The site on this acylphosphatase posed a mixed chemical problem. A strand running from V69 to K76 offered backbone groups that needed hydrogen-bond partners, while its side chains mingled hydrophobic surface (L71, M72, I74) with charge (E70, E73, K76). Beside it lay a helix bearing W54, F57, K58 and S61. A binder had to cover the nonpolar surface without stranding the polar groups.

Target sequence: MVAYRVFLSGIVQGVGFRAYTKTLAESYGLDGWVRNMPDGRVEVFVQGDKDTVWDFFKKLSEGPPLSKVELMEIRKEVIRDEERGFSVRY

Starting binder, a 126-residue nanobody: QVQLVESGGGSVQAGGSLRLSCAASGNTDIILAMGWFRQAPGKEREGVAALIVFSGKTYYADSVKGRFTVSLDNAKNTVYLQMNSLKPEDTALYYCAASVTLGIGRMLPPNVYKYWGQGTQVTVSA

A model of the two together, with the target as the first chain:
């Protein structure tokens, strides 16, 4: 079990990125959340099996149609037992 | 804390080959990209090759395309640089670097890489 905070920059808001991220994370059975940041980035918290999370990162970096992920930054986080399922936060 | 240790440098005649290795240790779970840089005497450090860890995608400087190949052994947390058809102009101190930031579609400049090895010397004689 690993947890990460991820920051995505580029054309990532207004292109269905949060819905894409939620659907993707649910298909992998990952817990966490996704939100738009005021500075135009998308922020993701994700936790789960290490190999599954890395596969999720591969797909996340591709993004939905019309998006363009230019930068992806990660930070290691502590597992949060209260984070169950995957949600969009506002 | 990530530690990077390069090895495999040395002297070779033009046309020869060398294989550099860079073993990563410590908190390697946060590494998104690994790259090779080089610095010749009196020159600025320049990017040679880079690899995205989770996808395996690679990027090369124009001066080394077709001659150098970067690869990753995930089980050993080790990145390699296979250097073929070496030229005297390839003579430099070669550095391994690791980043927790990834630029999609491009090789990132050296100021973005957070972790660096101490370098390994490659010398190519005419």

Residues are numbered sequentially along each chain, not by an antibody convention. All structures and effects here were computed by a prediction model, and real binding may differ.

At the start, the binder's CDR3 paired with the strand backbone, CDR2 rested against the helix, and CDR1 reached from target W54 to K76. Every substitution below was in the binder, and each variant was compared with the template, the best design up to that point.

## Variant 1: D29M

D29 in CDR1 formed salt bridges with target K50 and K76 and a backbone hydrogen bond to Y4. Replacing it with methionine was predicted to impair binding. The variant could not be placed reliably, perhaps because a neutral side chain left the lysines without their partner.

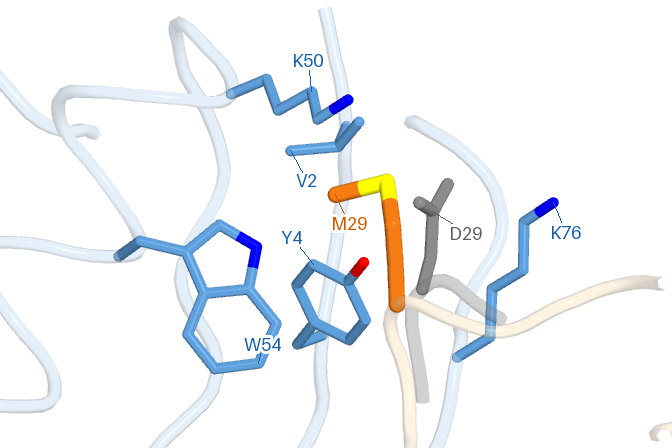
D29M near target Y4, K50 and K76, with the old side chain in gray, the new one in orange and target residues in blue. Throughout, dashed lines are the polar contacts of just the one model drawn; the text counts only contacts that most of the models share.

## Variant 2: L32V

L32 in CDR1 lay against target W54, M72 and I74. Shortening it to valine left predicted binding about the same. V32 reached only I74, but binder S55, L102 and L108 gained contacts with target K58, M72 and L71, respectively, which may have compensated. The template stayed.

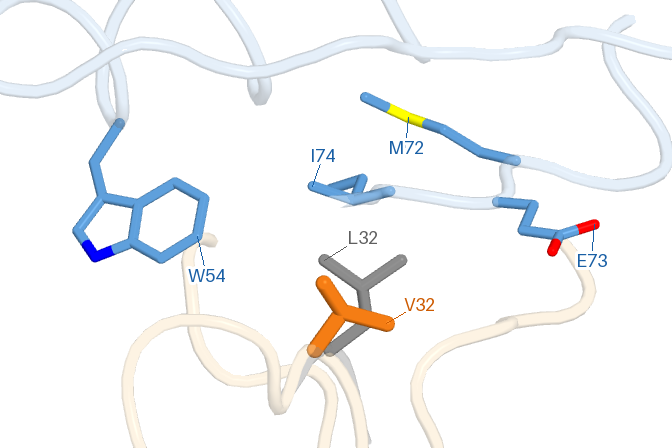
L32V beside target W54, M72 and I74.

## Variant 3: N27Q

N27 in CDR1 only grazed target K76. The calculation was indifferent to glutamine here, and it was not retained. Q27 was just as peripheral, so the longer amide apparently added little.

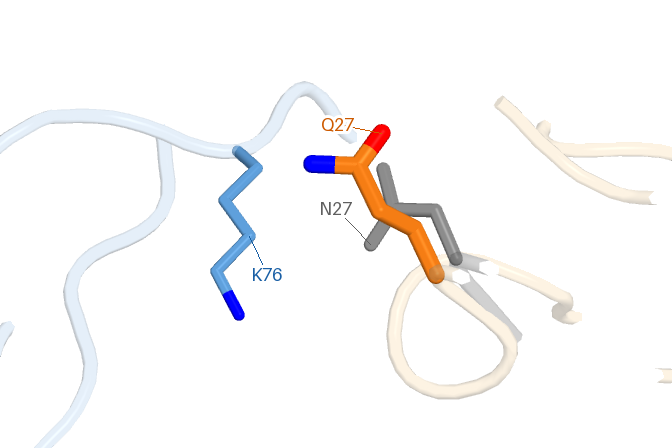
N27Q near target K76.

## Variant 4: I30Y, F54W, I104K

Binder I30 leaned on target K76. Binder F54, in CDR2, nestled among target W54, F57, K58, S61 and M72, while I104 in CDR3 covered V69 and E70 and bonded to the E70 backbone. The combination was strongly disfavored by the calculation and yielded no dependable pose. Added bulk or misplaced charge could have been responsible, but the effects were inseparable.

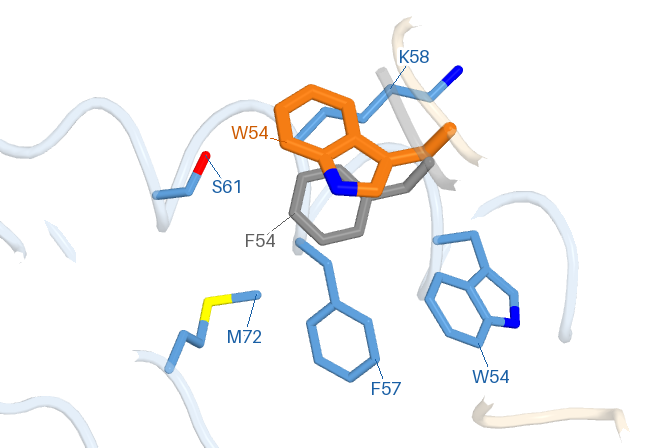
Binder F54W among target W54, F57, K58, S61 and M72.

## Variant 5: D29S, L32T, F54L

These substitutions altered the binder's lysine partner, D29, and both L32 and F54, which flanked target W54. Together they were predicted to impair binding severely. No trustworthy complex emerged, plausibly because charge pairing and hydrophobic coverage were reduced at once.

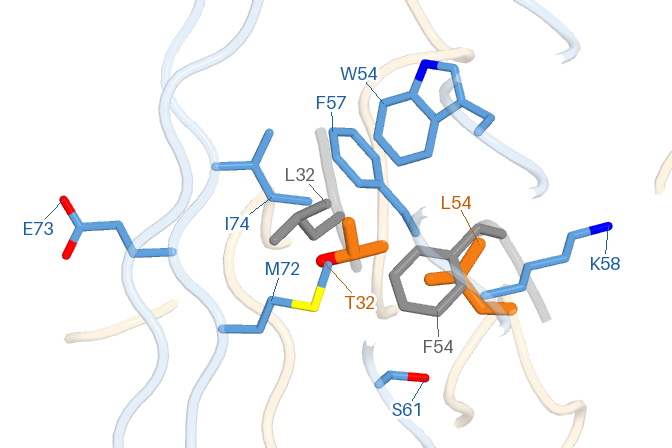
Binder F54L and L32T near target W54, F57, M72 and I74.

## Variant 6: F54T

Threonine alone replaced the binder phenylalanine that bridged the target helix and M72. The calculation strongly disfavored it and left the binding mode unresolved. A small, polar side chain probably could not cover the surface that the ring had occupied.

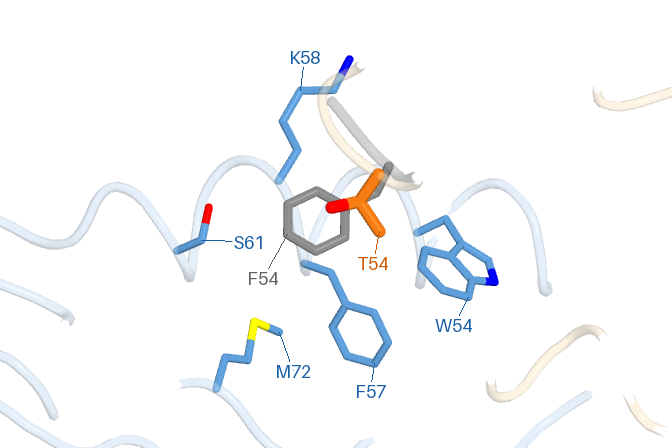
Binder F54T, overlaid on the template's pose, with target W54, F57, K58 and M72.

## Variant 7: N27D

Aspartate put a negative charge where binder N27 had brushed target K76. Predicted binding hardly changed, and the template was kept. D27 did form a salt bridge with K76, while contact with target M72 passed from binder F54 to L102. Since binder D29 already paired with K76, another acid may have been redundant.

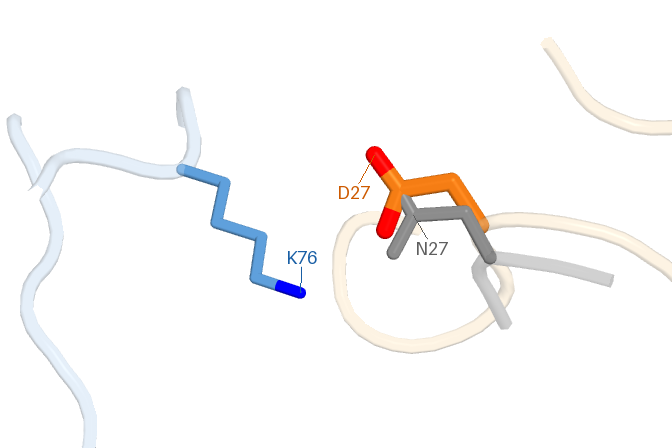
N27D beside target K76.

## Variant 8: L32I, F54M, L102F

Binder L32 and F54 shared the patch around target W54 and M72, and L102 in CDR3 made a backbone hydrogen bond with M72. This set was disfavored by the calculation, and its placement was uncertain. All the replacements were hydrophobic, suggesting that shape mattered too, though none could be blamed individually.

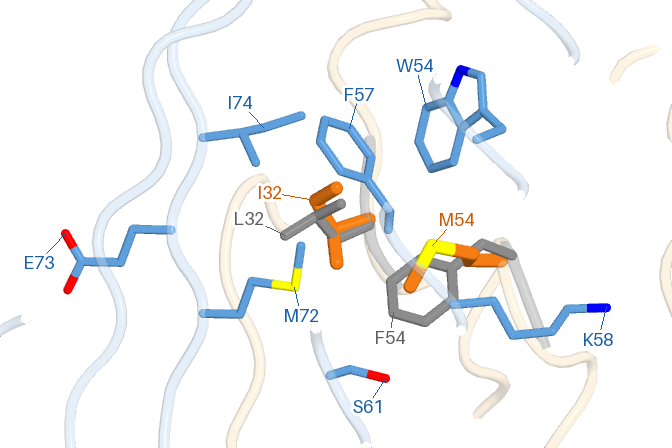
Binder F54M and L32I, overlaid on the template's pose, near target W54, F57, M72 and I74.

## Variant 9: L32Y, G103A, R106K

Binder L32 contacted target W54, M72 and I74, whereas G103 and R106 in CDR3 only skimmed E70 and L71. The variant was predicted to impair binding. Without a credible pose, crowding by tyrosine and altered loop geometry both remained possible explanations.

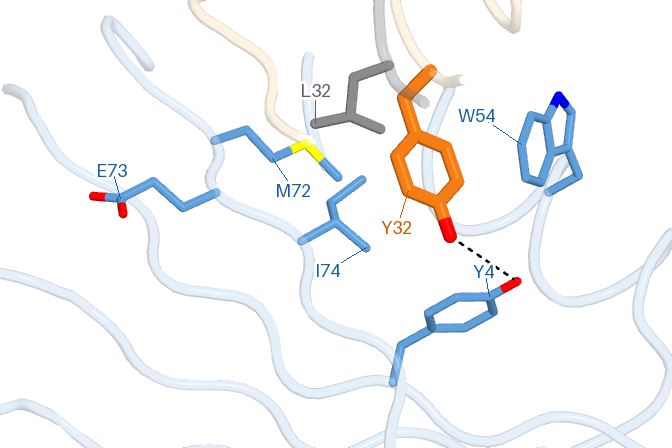
L32Y near target Y4, W54, M72 and I74.

## Variant 10: I31F, F54Y, T101A

Binder I31 in CDR1 lay at the fringe of target W54, F54 sat against the helix, and T101 in CDR3 touched E73. The calculation disfavored changing them together and settled on no reliable arrangement. The tyrosine hydroxyl may have fitted poorly, but the other substitutions could also have contributed.

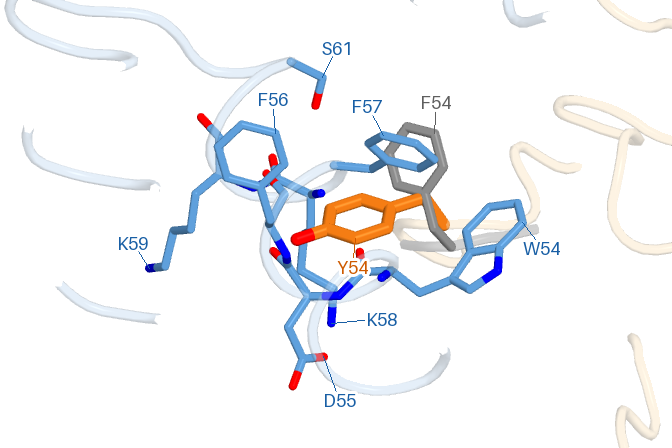
Binder F54Y, overlaid on the template's pose, near target W54, F57, K58 and S61.

## Variant 11: T101R

Binder T101 rested against target E73 without balancing its charge. Arginine was predicted to improve binding, and this variant became the template. R101 kept the contact and added a salt bridge to E73, the likeliest source of the gain. Binder D29, L32 and L102 also gained packing against target K76, E73 and M72, respectively.

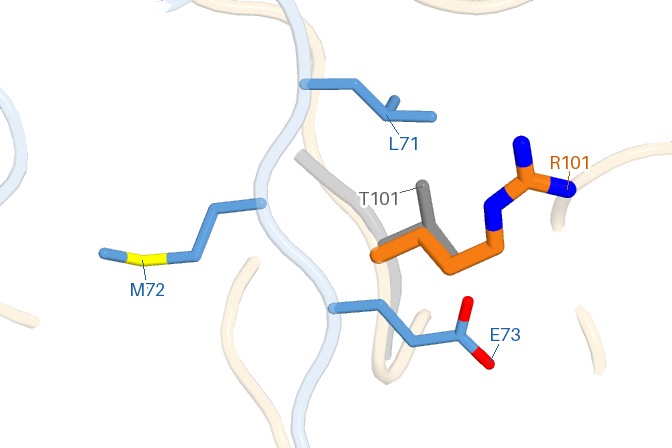
T101R beside target L71, M72 and E73.

## Variant 12: I30T, R101S, G103R

Binder I30 touched target K76, R101 paired with E73, and G103 lay loosely beside E70 and L71. The calculation disfavored this combination, and the pose shifted. T30 still met K76 and R103 lay against L71, but S101 merely grazed I74. Binder D29 traded target K76 for K50, and L32 lost M72, although F54 and L102 reached I74. Losing the E73 salt bridge was a plausible cause, but was not tested alone.

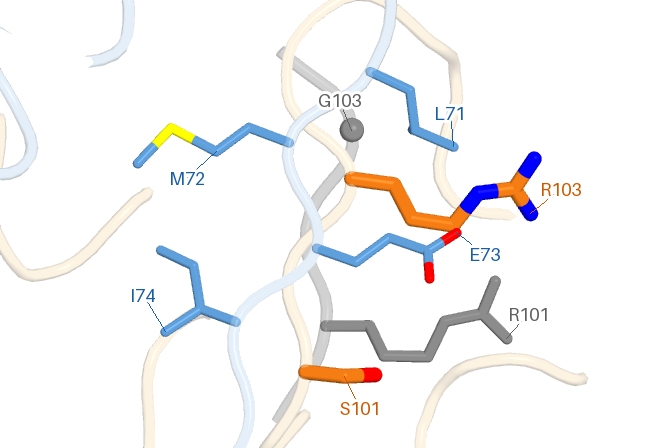
G103R and R101S near target L71, E73 and I74, with the earlier binder overlaid on the new pose.

## Variant 13: V100H, I104M, P109L

In CDR3, V100 bonded to the backbone of target I74, I104 covered V69 and E70, and P109 had no consistent target contact. This variant was predicted to improve binding greatly and became the template.

H100 kept the backbone bond and added packing and a hydrogen bond with E73. M104 preserved its predecessor's contacts, including the E70 backbone bond, and L109 found no steady partner. Binder R101 gained target L71, while L32 lost M72 and E73, and F54 lost S61. Fuller engagement of E73 offered an explanation, but the credit belonged to the substitutions jointly.

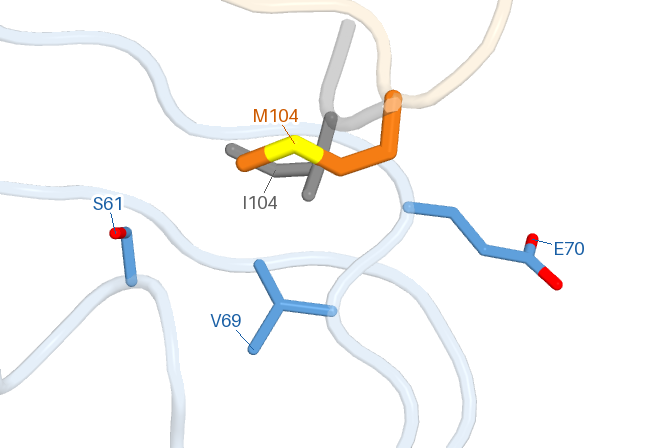
I104M beside target S61, V69 and E70.

## Variant 14: F54I

In the new template, binder F54 lay against target W54, F57 and K58. Isoleucine was strongly disfavored by the calculation. It touched the same residues, so the contacts did not explain the loss; a branched side chain may have fitted less closely than a flat ring.

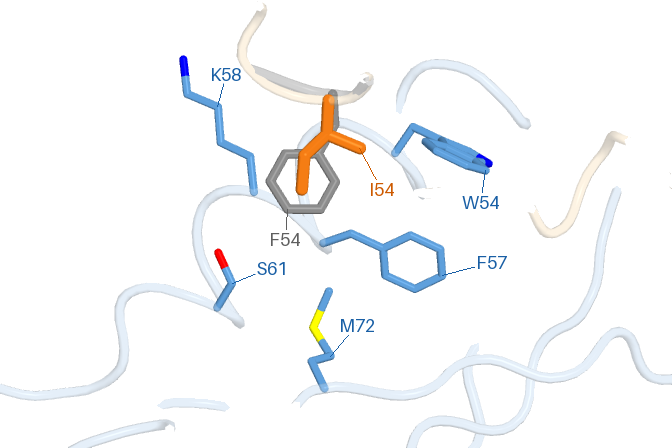
Binder F54I among target W54, F57 and K58.

## Variant 15: F54T

Threonine again replaced the binder ring facing target W54, F57 and K58, now alongside the revised CDR3. It was predicted to impair binding severely. The binder once more lacked a dependable placement, suggesting that the CDR3 changes could not make up for the ring.

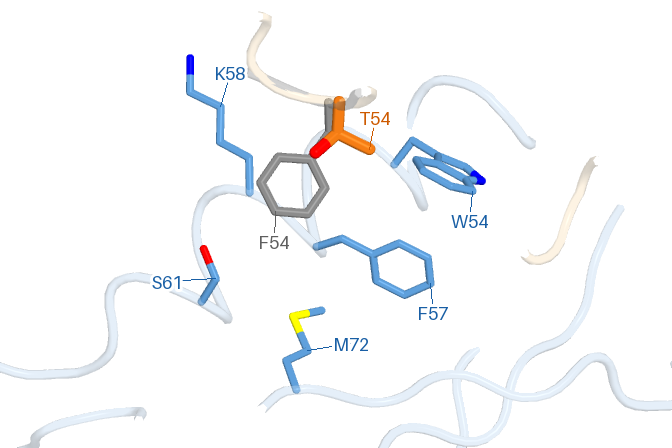
Binder F54T, overlaid on the template's pose, near target W54, F57 and K58.

## Variant 16: D29S

Binder D29 packed and formed a salt bridge with target K76, besides its backbone hydrogen bond to Y4. The calculation strongly disfavored serine. S29 kept only the Y4 bond. Taken with D29M, this pointed to the negative charge as the useful feature.

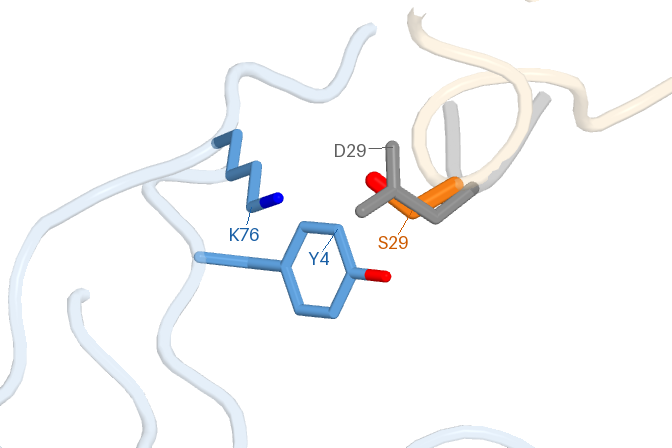
D29S near target Y4 and K76.

## Variant 17: L32M, V53F, L102I

Binder L32 touched target W54 and I74, V53 in CDR2 touched W54, and L102 bonded to the M72 backbone. Predicted binding was essentially unchanged, so the template stood. The replacements preserved those contacts, M32 also reached target Y4, and binder F54 regained M72. These positions seemed to tolerate some hydrophobic exchange without profiting from it.

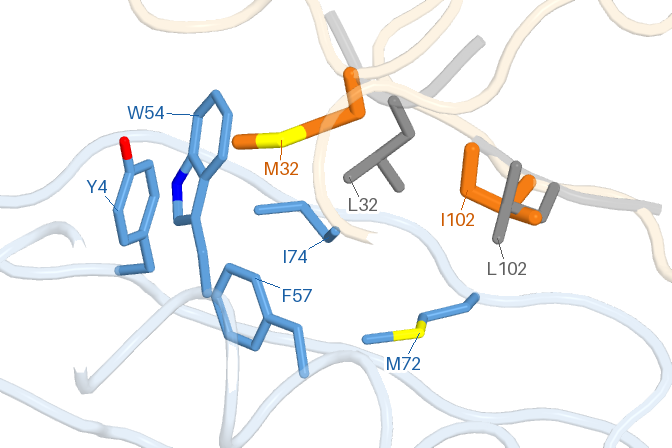
L32M and L102I near target Y4, W54, M72 and I74.

## Variant 18: G103R

Binder G103 made only glancing contact with target E70 and L71. Arginine, introduced alone this time, was favored by the calculation and carried into the template. R103 also barely reached those residues, but binder F54 regained target S61 and M72. Direct contacts at 103 did not explain the gain; longer-range attraction to E70 or a steadier loop might have. The result suggested that variant 12 had suffered from its other substitutions, although its template differed.

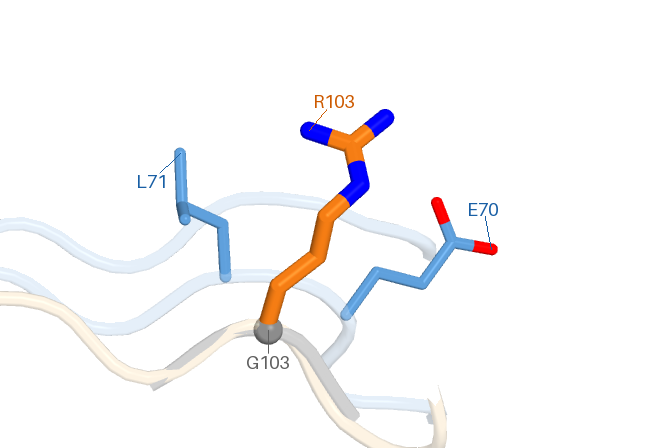
G103R near target E70 and L71.

## Variant 19: D29S

With R103 in place, serine again replaced the aspartate that paired with target K76. The substitution was predicted to impair binding and was dropped. The backbone bond to Y4 survived, but the K76 interactions disappeared, and binder S55 lost target K58. The missing charge again seemed the likely cause.

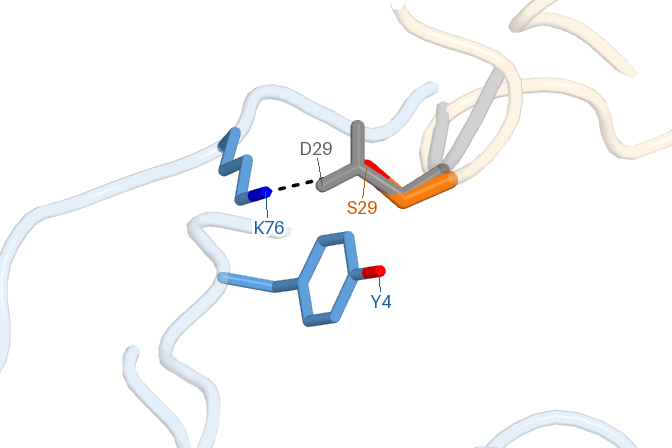
D29S beside target Y4 and K76.

## The resulting design

Variant 18 was the best overall, carrying V100H, T101R, G103R, I104M and P109L, all in CDR3. Its interface was modelled with confidence, and it was predicted to bind far better than the starting nanobody.

Final sequence: QVQLVESGGGSVQAGGSLRLSCAASGNTDIILAMGWFRQAPGKEREGVAALIVFSGKTYYADSVKGRFTVSLDNAKNTVYLQMNSLKPEDTALYYCAASHRLRMGRMLLPNVYKYWGQGTQVTVSA

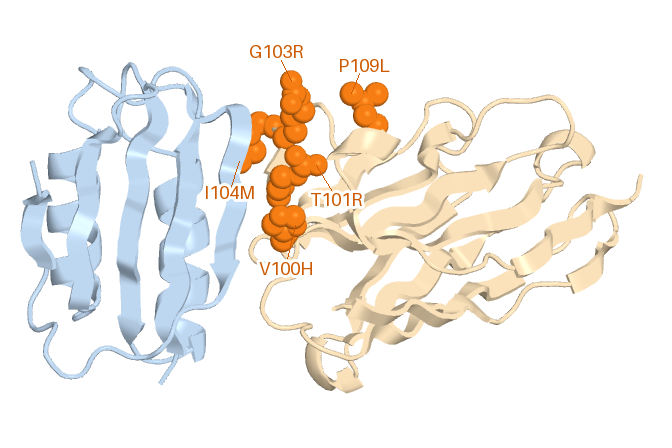
The final complex, with the target in pale blue, the binder in pale orange and side chains that differ from the start as orange spheres.

## What this target wanted

The predictions favored phenylalanine at binder position 54, set against target W54, F57, K58, S61 and M72, and aspartate at 29, paired with K76. Hydrophobic residues at binder 32 and 53 bordered target W54 and allowed some variation.

Along the strand, the favored designs kept backbone hydrogen bonds from binder 100, 102 and 104 to target I74, M72 and E70, with a hydrophobic side chain at 104 over V69. They also put basic or hydrogen-bonding side chains near the glutamates. Arginine helped on its own at both 101 and 103, although R101 showed packing on L71 and E73 rather than its earlier salt bridge in the final model. H100 hydrogen-bonded to E73, but was tested only together with M104 and L109.

The calculation argued against neutralizing binder D29 or replacing F54. Threonine and isoleucine at 54 were disfavored alone, and every combination that altered this position also lost ground. Extra contacts at 27 or 32 brought no predicted benefit, so the calculation favored preserving the ring, the acid and the backbone pairing while matching CDR3 to the acidic strand.